# Mutations in a nanobody directed at a Venturiales thioesterase domain-containing protein

The nanobody covers a surface near the N-terminus of its target, a thioesterase domain-containing protein from Venturiales. This patch comprises one largely polar face of a helix and the loops on either side.

Target sequence: MAPAKGINSYLHVDLSQPIEGRIKSLQQEIIASPDYAGFDVSGLKQCKLISASVEKQSSTWELTVTPELCNKSGNLHGGAAATLLDTLTSTAFLTIAKEGFLDAGHVSRALNTTYLRPVPVGSVCRVECEVVAAGKNTAMARGVIYSADGKACVHCAHDKAVFKKAKL

Starting nanobody: QVQLVESGGGLVRTGGSLRLSCAASGSTLSDKSIKWYRQAPGLQREWIATIYNKRVLVYASSVEGRFTGSRENEETVYLYLNNLEPEDTAVYYCEVIDKRTKTSYWGQGTQVTVSS

Backbone model:
């Protein structure tokens, strides 16, 4: 199965950059492309990469919760949270990607979100994403949206099918 | 066989601006990403920007907001350096990678010196 267009952004990332460059490249390919008007764009524009770690296989983001990301009660919409975590947890794989490994795209098999606390409009949140496991055929990442005061608000477990290139 | 030449470096005072260029010969840059690096004396080479095309540009946190890339044409990419500080003193290099051979092509660098 060929990856969807949004997932194909991993195929355009120049892996010879350091991991900061890789992750920012993925984000910019999604939010800056004139050909793409997906519903994930507005939320990703509100995300700023804070750090990424090869050792922890992780990426950390700041999310600003704007009104268009919110439900009618003025809190981060559960669907918006899931959409953001779909992409943001996937960025952690860029910390370990290399030629022949996680370099051919991946698609979600499951995206499990648990909503623990509301996240009010205007919140500036920390999103912590990390690789849980990655192999030839499957990969798993985890993500948490934390409130400014450090409480876990949304947890995500993200299982992916890994697409492979011919190696030899 | 891509040959890259950086130019536009020089001596500038703190707060000043420069425009660096990376020019290619032997191939075009239109479908290639161009990476900018710098190397200060005694330090390791630091990635500072990647210019994929006119719209997709990324910057290291150390220079974001001060440096801006621009793709001029098929042979030339610019890097505008604004609000320069003494810590920006370095030799600036551009790099391209030939995807077929995995070979990196580097220019010889252009010196930027920022005085107090």
């Amino acid at each position: 199965m060929a990856p969807a267009k949004g997932i194909n952004s991993y195929l355009h990332v120049d892996l010879s950059q350091p991991i900061e460059g890789r992750i920012k490249s993925l984000q910019q390919e999604i939010i800056a492309s004139p050909d793409y008007a997906g519903f994930d764009v507005s939320g990703l524009k509100q995300c700023k990469l804070i750090s990424a770690s090869v050792e922890k296989q992780s990426s950390t983001w700041e999310l600003t919760v704007t009104p268009e990301l919110c439900n009618k009660s003025g809190n981060l919409h559960g669907g918006a949270a899931a959409t953001l975590l779909d992409t943001l947890t996937s960025t952690a794989f860029l910390t370990i990607a290399k030629e022949g490994f996680l370099d051919a795209g991946h698609v979600s098999r499951a995206l499990n979100t648990t909503y623990l606390r509301p996240v009010p409009v205007g919140s500036v949140c920390r999103v912590e994403c990390e690789v849980v496991a990655a192999g030839k055929n499957t990969a798993m990442a985890r993500g948490v949206i934390y409130s400014a005061d450090g409480k876990a608000c949304v947890h995500c477990a993200h299982d992916k099918a890994v697409f492979k290139k011919a190696k030899l | 066989q891509v040959q890259l030449v950086e130019s536009g470096g020089g001596l500038v005072r703190t707060g000043g601006s420069l425009r660096l260029s990376c020019a290619a010969s032997g191939s075009t840059l239109s479908d290639k990403s161009i990476k900018w690096y710098r190397q200060a004396p005694g330090l390791q080479r630091e990635w500072i920007a990647t210019i994929y095309n006119k719209r997709v540009l990324v910057y290291a946190s150390s220079v974001e907001g001060r440096f801006t890339g621009s793709r001029e044409n098929e042979e030339t990419v610019y890097l505008y350096l604004n609000n320069l500080e003494p810590e920006d003193t370095a030799v600036y290099y551009c790099e391209v990678i030939d995807k077929r051979t995995k070979t990196s092509y580097w220019g010889q660098g252009t010196q930027v010196t920022v005085s107090s």

Numbering runs sequentially along each chain rather than following an antibody scheme. All structures and outcomes here are computational predictions, not measurements.

At the outset, the nanobody's CDR2 lies along the helix, flanked by framework residues W47, S61 and E64, while CDR1 meets target D14 and S16. Each design mutates the best nanobody so far, the incumbent, and is compared with it.

## V58K/K102Y

Nanobody V58 rests on target K24, S25 and Q28, while K102 in CDR3 forms a salt bridge with target E99. The double mutant is predicted to bind far worse. It has no reliable pose, so neither new side chain can be assigned contacts, and the mutations cannot be separated here.

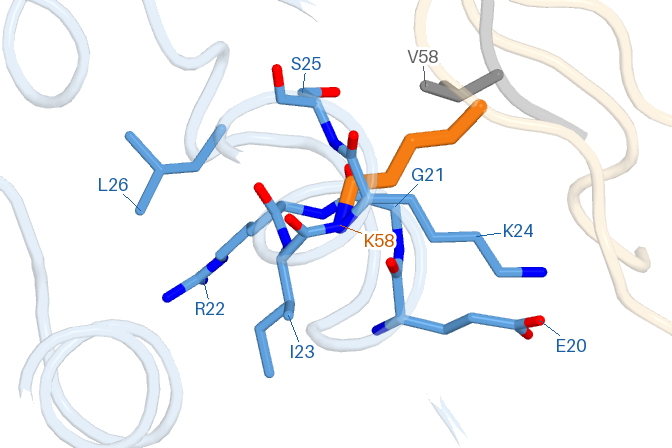
V58K is overlaid on the incumbent's pose near target G21, K24 and S25, with the old side chain gray, the new one orange and the target blue. These views use one predicted model apiece and draw its polar contacts as dashes; the text follows the consensus of the predictions, so the two can differ.

## L57S

L57 in CDR2 only grazes target Q28. With serine here, the modelled interaction gets much weaker. S57 still grazes Q28, and the small shifts around nanobody K35 and Y52 do not explain the loss. Leucine may instead support the shape of CDR2.

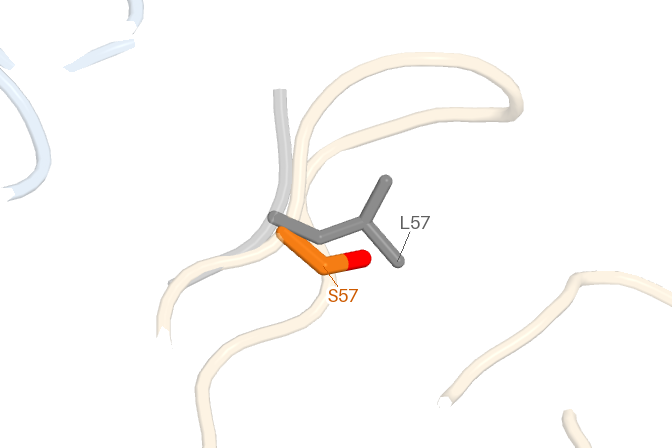
L57S is shown with no target residue near enough to draw.

## V56F

Neighboring V56 lies against target Q28. Phenylalanine is computed to be strongly unfavorable, although it keeps that contact and reaches target S33. A large nonpolar ring may be a poor match for this polar end of the helix.

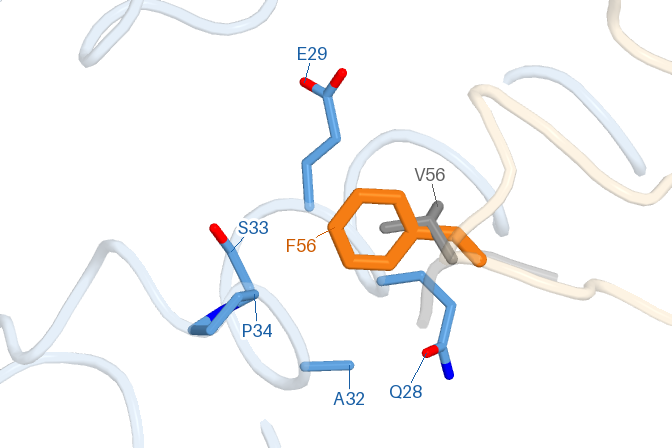
V56F is shown beside target Q28, E29 and S33.

## I97T

I97 in CDR3 makes only marginal contact with target S16. Threonine is predicted to strengthen binding, and this design becomes the incumbent. T97 sits against S16 and hydrogen-bonds to it, suggesting that the serine rewards a partner that keeps isoleucine's branched shape but adds a hydroxyl.

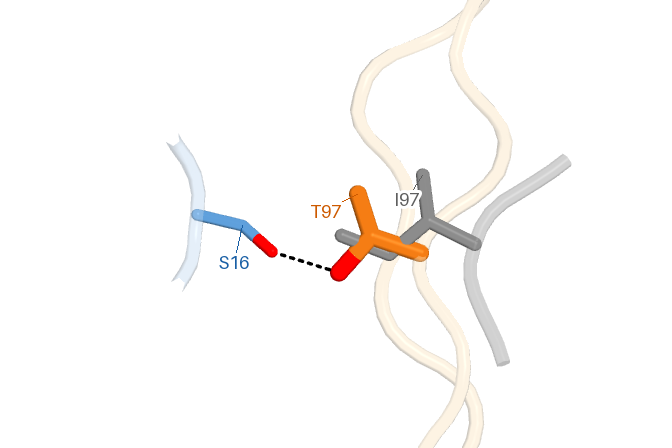
I97T is shown beside target S16.

## V58K

In the new incumbent, nanobody V58 contacts target K24 and Q28. Lysine alone is predicted to be severely damaging, and again no dependable pose emerges. A long, positive side chain probably fits badly beside the target's own K24. This mutation could by itself account for the V58K/K102Y result.

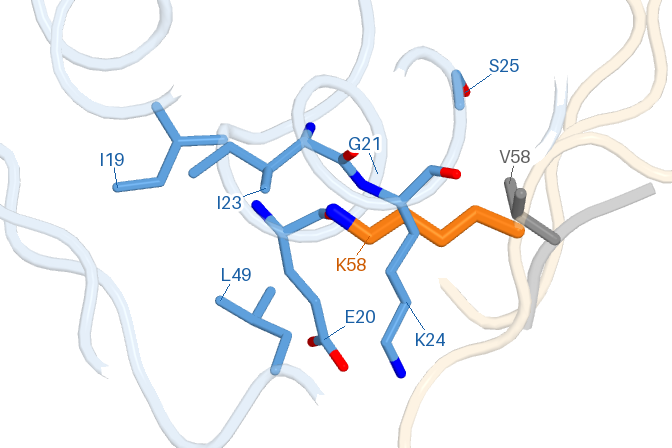
V58K is overlaid on the incumbent's pose near target G21, K24 and S25.

## Y52F/R55Y

Nanobody Y52 hydrogen-bonds to target Q17, S25 and the D14 backbone, while R55 leans on target A32 and P34. The pair is predicted to be advantageous and joins T97 in the incumbent.

F52 has no persistent target contact, and nanobody S33 loses its hydrogen bond to D14, so the contacts offer little explanation. Y55 still covers A32 and P34, nonpolar residues that may suit a ring better than arginine, but neither mutation is tested alone.

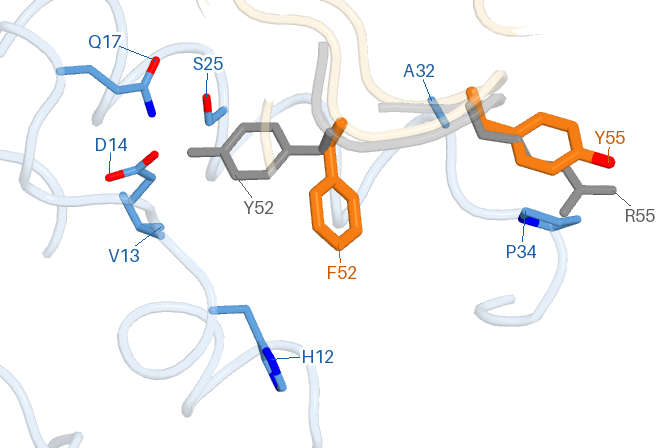
Y52F/R55Y is shown with target D14, Q17, S25, A32 and P34.

## S33Y/V56N

Nanobody S33 in CDR1 touches target D14, and V56 touches Q28. With both replaced, the modelled interaction gets weaker. N56 adds hydrogen bonds to target E29 and the S25 backbone, and Y33 reaches target V13. However, nanobody T97 loses S16 and K35 no longer lies against D14, losses that may outweigh the new bonds.

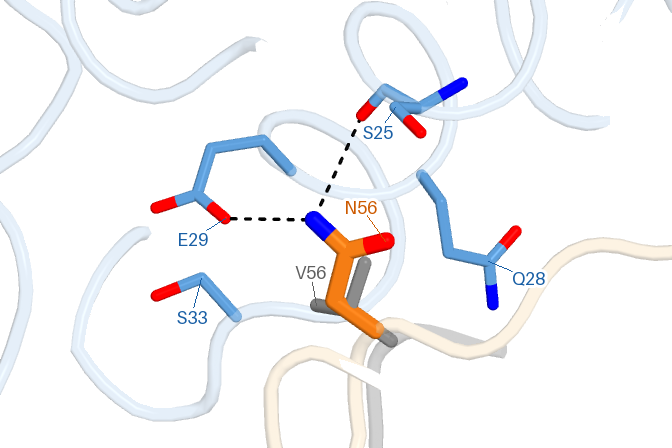
V56N is shown among target S25, Q28, E29 and S33.

## V56N/L57V

Nanobody V56 rests against target Q28, which L57 merely brushes. This combination is predicted to bind much worse. Both replacements keep those contacts, but N56 forms neither of the hydrogen bonds just seen. As with L57S, removing leucine may disturb CDR2, though the paired change leaves this uncertain.

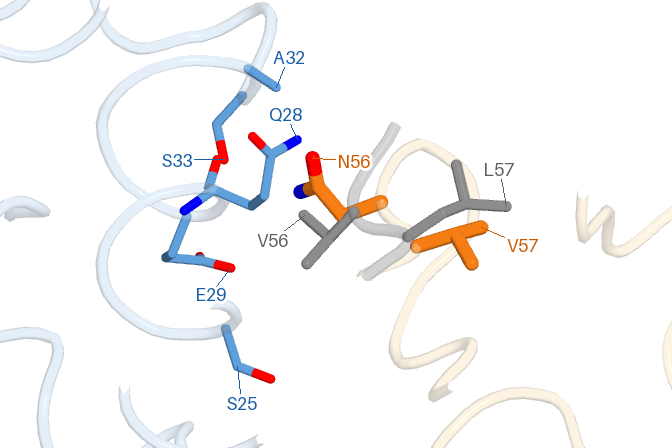
V56N/L57V is shown near target S25, Q28 and E29.

## V56H/K102N

Here V56 contacts target Q28, and nanobody K102 lies against target E99. The two mutations are computed to be unfavorable. H56 bonds to the S25 backbone and touches Q28 and E29, whereas N102 has no lasting target contact. The cost could come from losing the lysine near E99, from histidine's bulk, or from both.

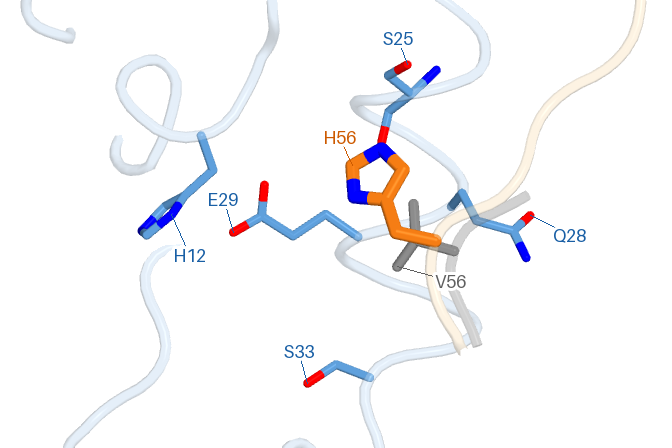
V56H is shown beside target S25, Q28 and E29.

## S33H

The small nanobody S33 sits against target D14. Histidine is predicted to weaken binding. H33 gains a hydrogen bond to D14, but nanobody K35 stops packing against that aspartate, suggesting that the ring crowds an existing partner.

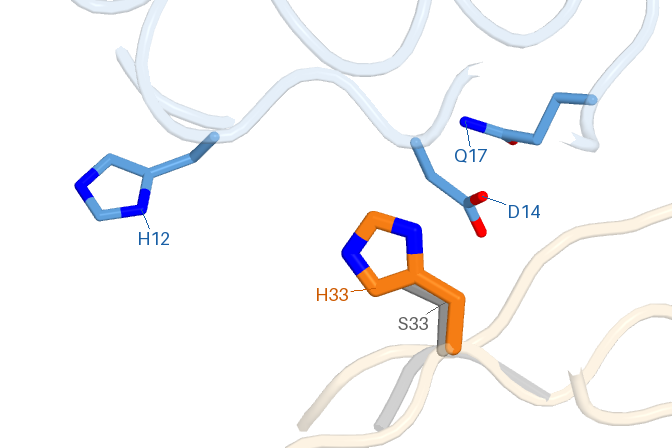
S33H is shown with target H12, D14 and Q17.

## S33Y/S104K

Nanobody S33 contacts target D14, while S104 in CDR3 has no regular partner on the target. The modelled interaction gets far weaker. Y33 bonds to the target H12 backbone and K104 to S16, but T97 loses S16 and K35 loses its packing on D14. The new lysine may compete with T97 for the same serine.

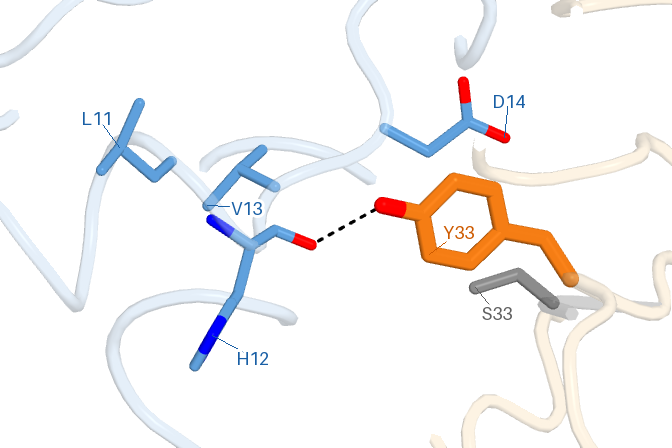
S33Y is shown with target L11, H12, V13 and D14.

## S33Y

This design changes only S33, the nanobody residue beside target D14. Tyrosine is predicted to be damaging, though less so than in combination with S104K. Y33 bonds to the H12 backbone, yet nanobody K35, T97 and K102 lose their packing on target D14, S16 and E99, respectively. The ring plausibly shifts this whole edge of the interface.

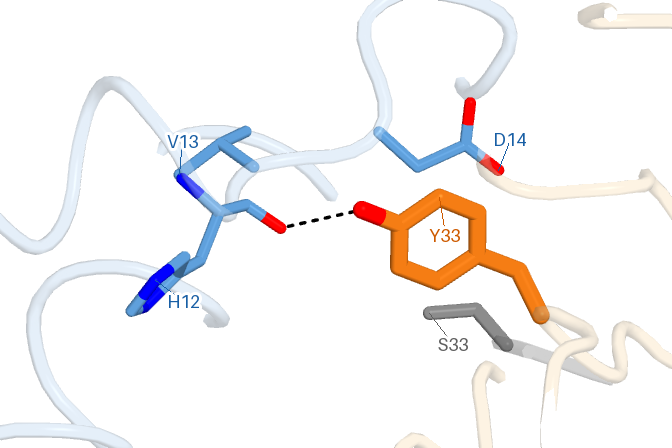
S33Y is shown beside target H12, V13 and D14.

## S33Y/L57V

Nanobody S33 touches target D14, and L57 lies just within reach of Q28. Replacing both is computed to be highly unfavorable. Those contacts persist, but T97 and K102 lose their target partners. The penalty exceeds that of S33Y alone, which implicates L57V and fits a structural role for leucine.

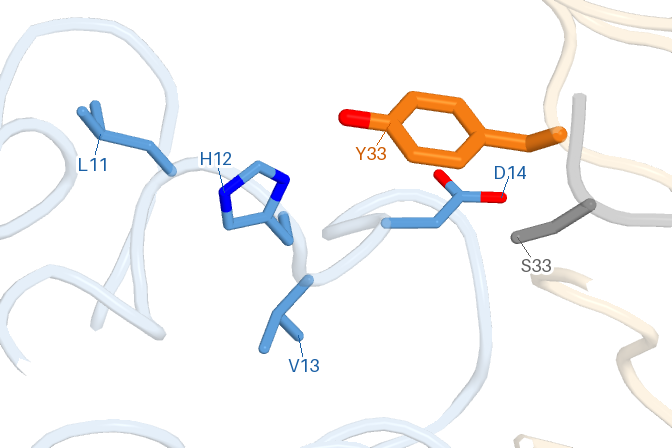
S33Y is shown near target L11, H12, V13 and D14.

## Y59N

Nanobody Y59 hydrogen-bonds to target K24 through its backbone. The asparagine variant is predicted to bind worse. That bond survives, so the contacts leave the result unexplained, although the ring may help brace the nanobody itself.

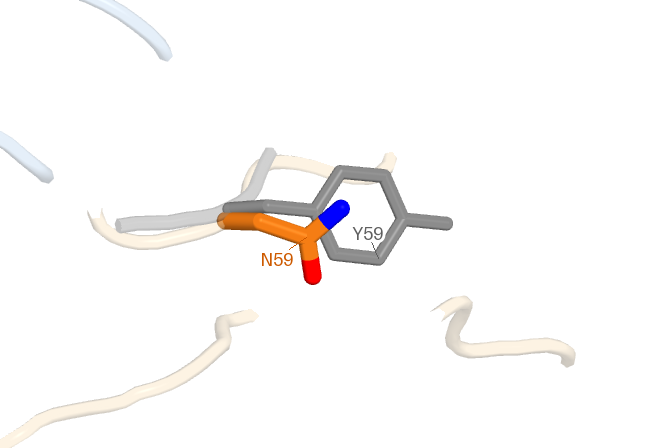
Y59N is shown with no target residue in drawing range.

## F52N/V56N

Nanobody F52 has no consistent target contact, and V56 rests on Q28. With two asparagines, the modelled interaction gets stronger, and both are carried forward.

N52 hydrogen-bonds to target S25. N56 keeps Q28 and bonds to E29 and the S25 backbone, while Y55 gains a hydrogen bond to E29 and contact with target S33. Compact amides appear to suit this polar helix face, although the credit cannot be divided between them.

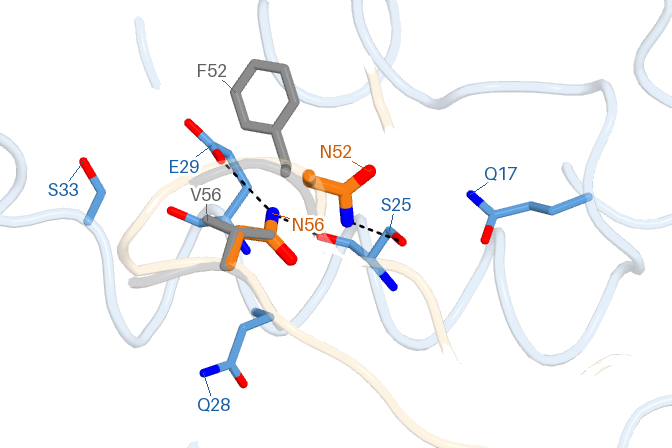
F52N/V56N is shown with target Q17, S25, Q28 and E29.

## N56S/Y59N

Nanobody N56 links target S25 and E29 while touching Q28, and the Y59 backbone bonds to K24. These mutations are predicted to weaken binding. S56 retains only the Q28 contact, perhaps being too short for the hydrogen bonds. N59 keeps its backbone bond, but nanobody E64 loses its salt bridge with K24. Since Y59N is unfavorable alone, serine's share is uncertain.

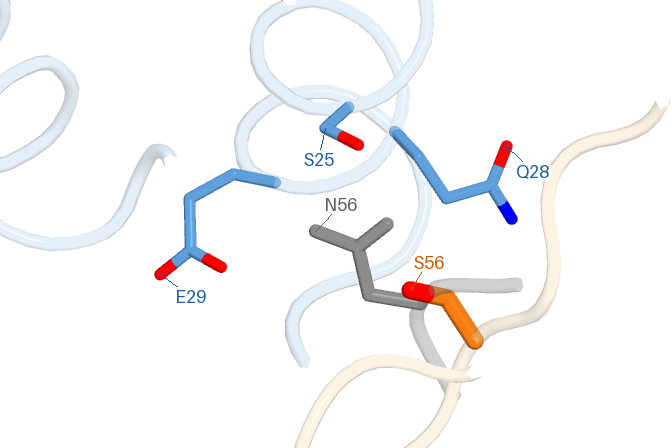
N56S is shown beside target S25, Q28 and E29.

## The resulting nanobody

The best design carries Y52N/R55Y/V56N/I97T relative to the start. It is predicted to bind far better than the starting nanobody, with a confidently modelled interface.

Its sequence is: QVQLVESGGGLVRTGGSLRLSCAASGSTLSDKSIKWYRQAPGLQREWIATINNKYNLVYASSVEGRFTGSRENEETVYLYLNNLEPEDTAVYYCEVTDKRTKTSYWGQGTQVTVSS

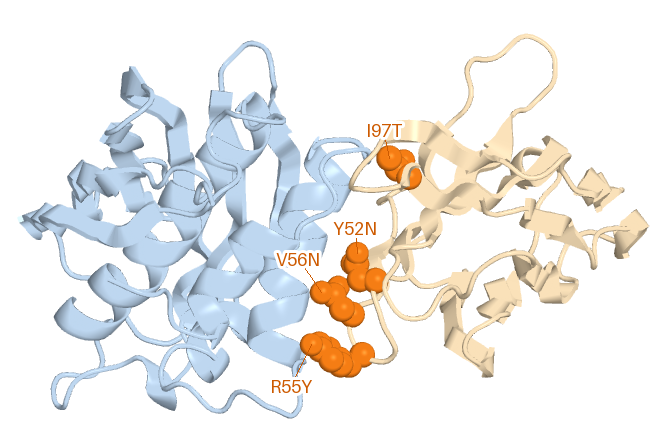
The whole complex is shown with the target pale blue, the nanobody pale orange and side chains that differ from the start as orange spheres.

## What the target asks of a binder

Along the helix, the predictions favor compact polar side chains, with nanobody N52 and N56 together bonding to target S25 and E29. They accompany an aromatic Y55 over target A32 and P34, and a small nonpolar V58 against K24, S25 and Q28. At the preceding loop, the models favor a small residue at nanobody position 33, beside K35 and its salt bridge to target D14, and a hydroxyl at position 97 for target S16.

Other contacts are retained without being tested individually: nanobody W47 on target P18, E20 and G21, T50 with Q17, S61 with E20, E64 with K24, and K102 against E99.

The predictions argue against lysine at nanobody position 58, large rings at 33, phenylalanine at 56, and the smaller replacements tried for L57 and Y59, even though those two side chains offer the target little contact. A new hydrogen bond is no guarantee of better predicted binding, particularly when established contacts are lost alongside it.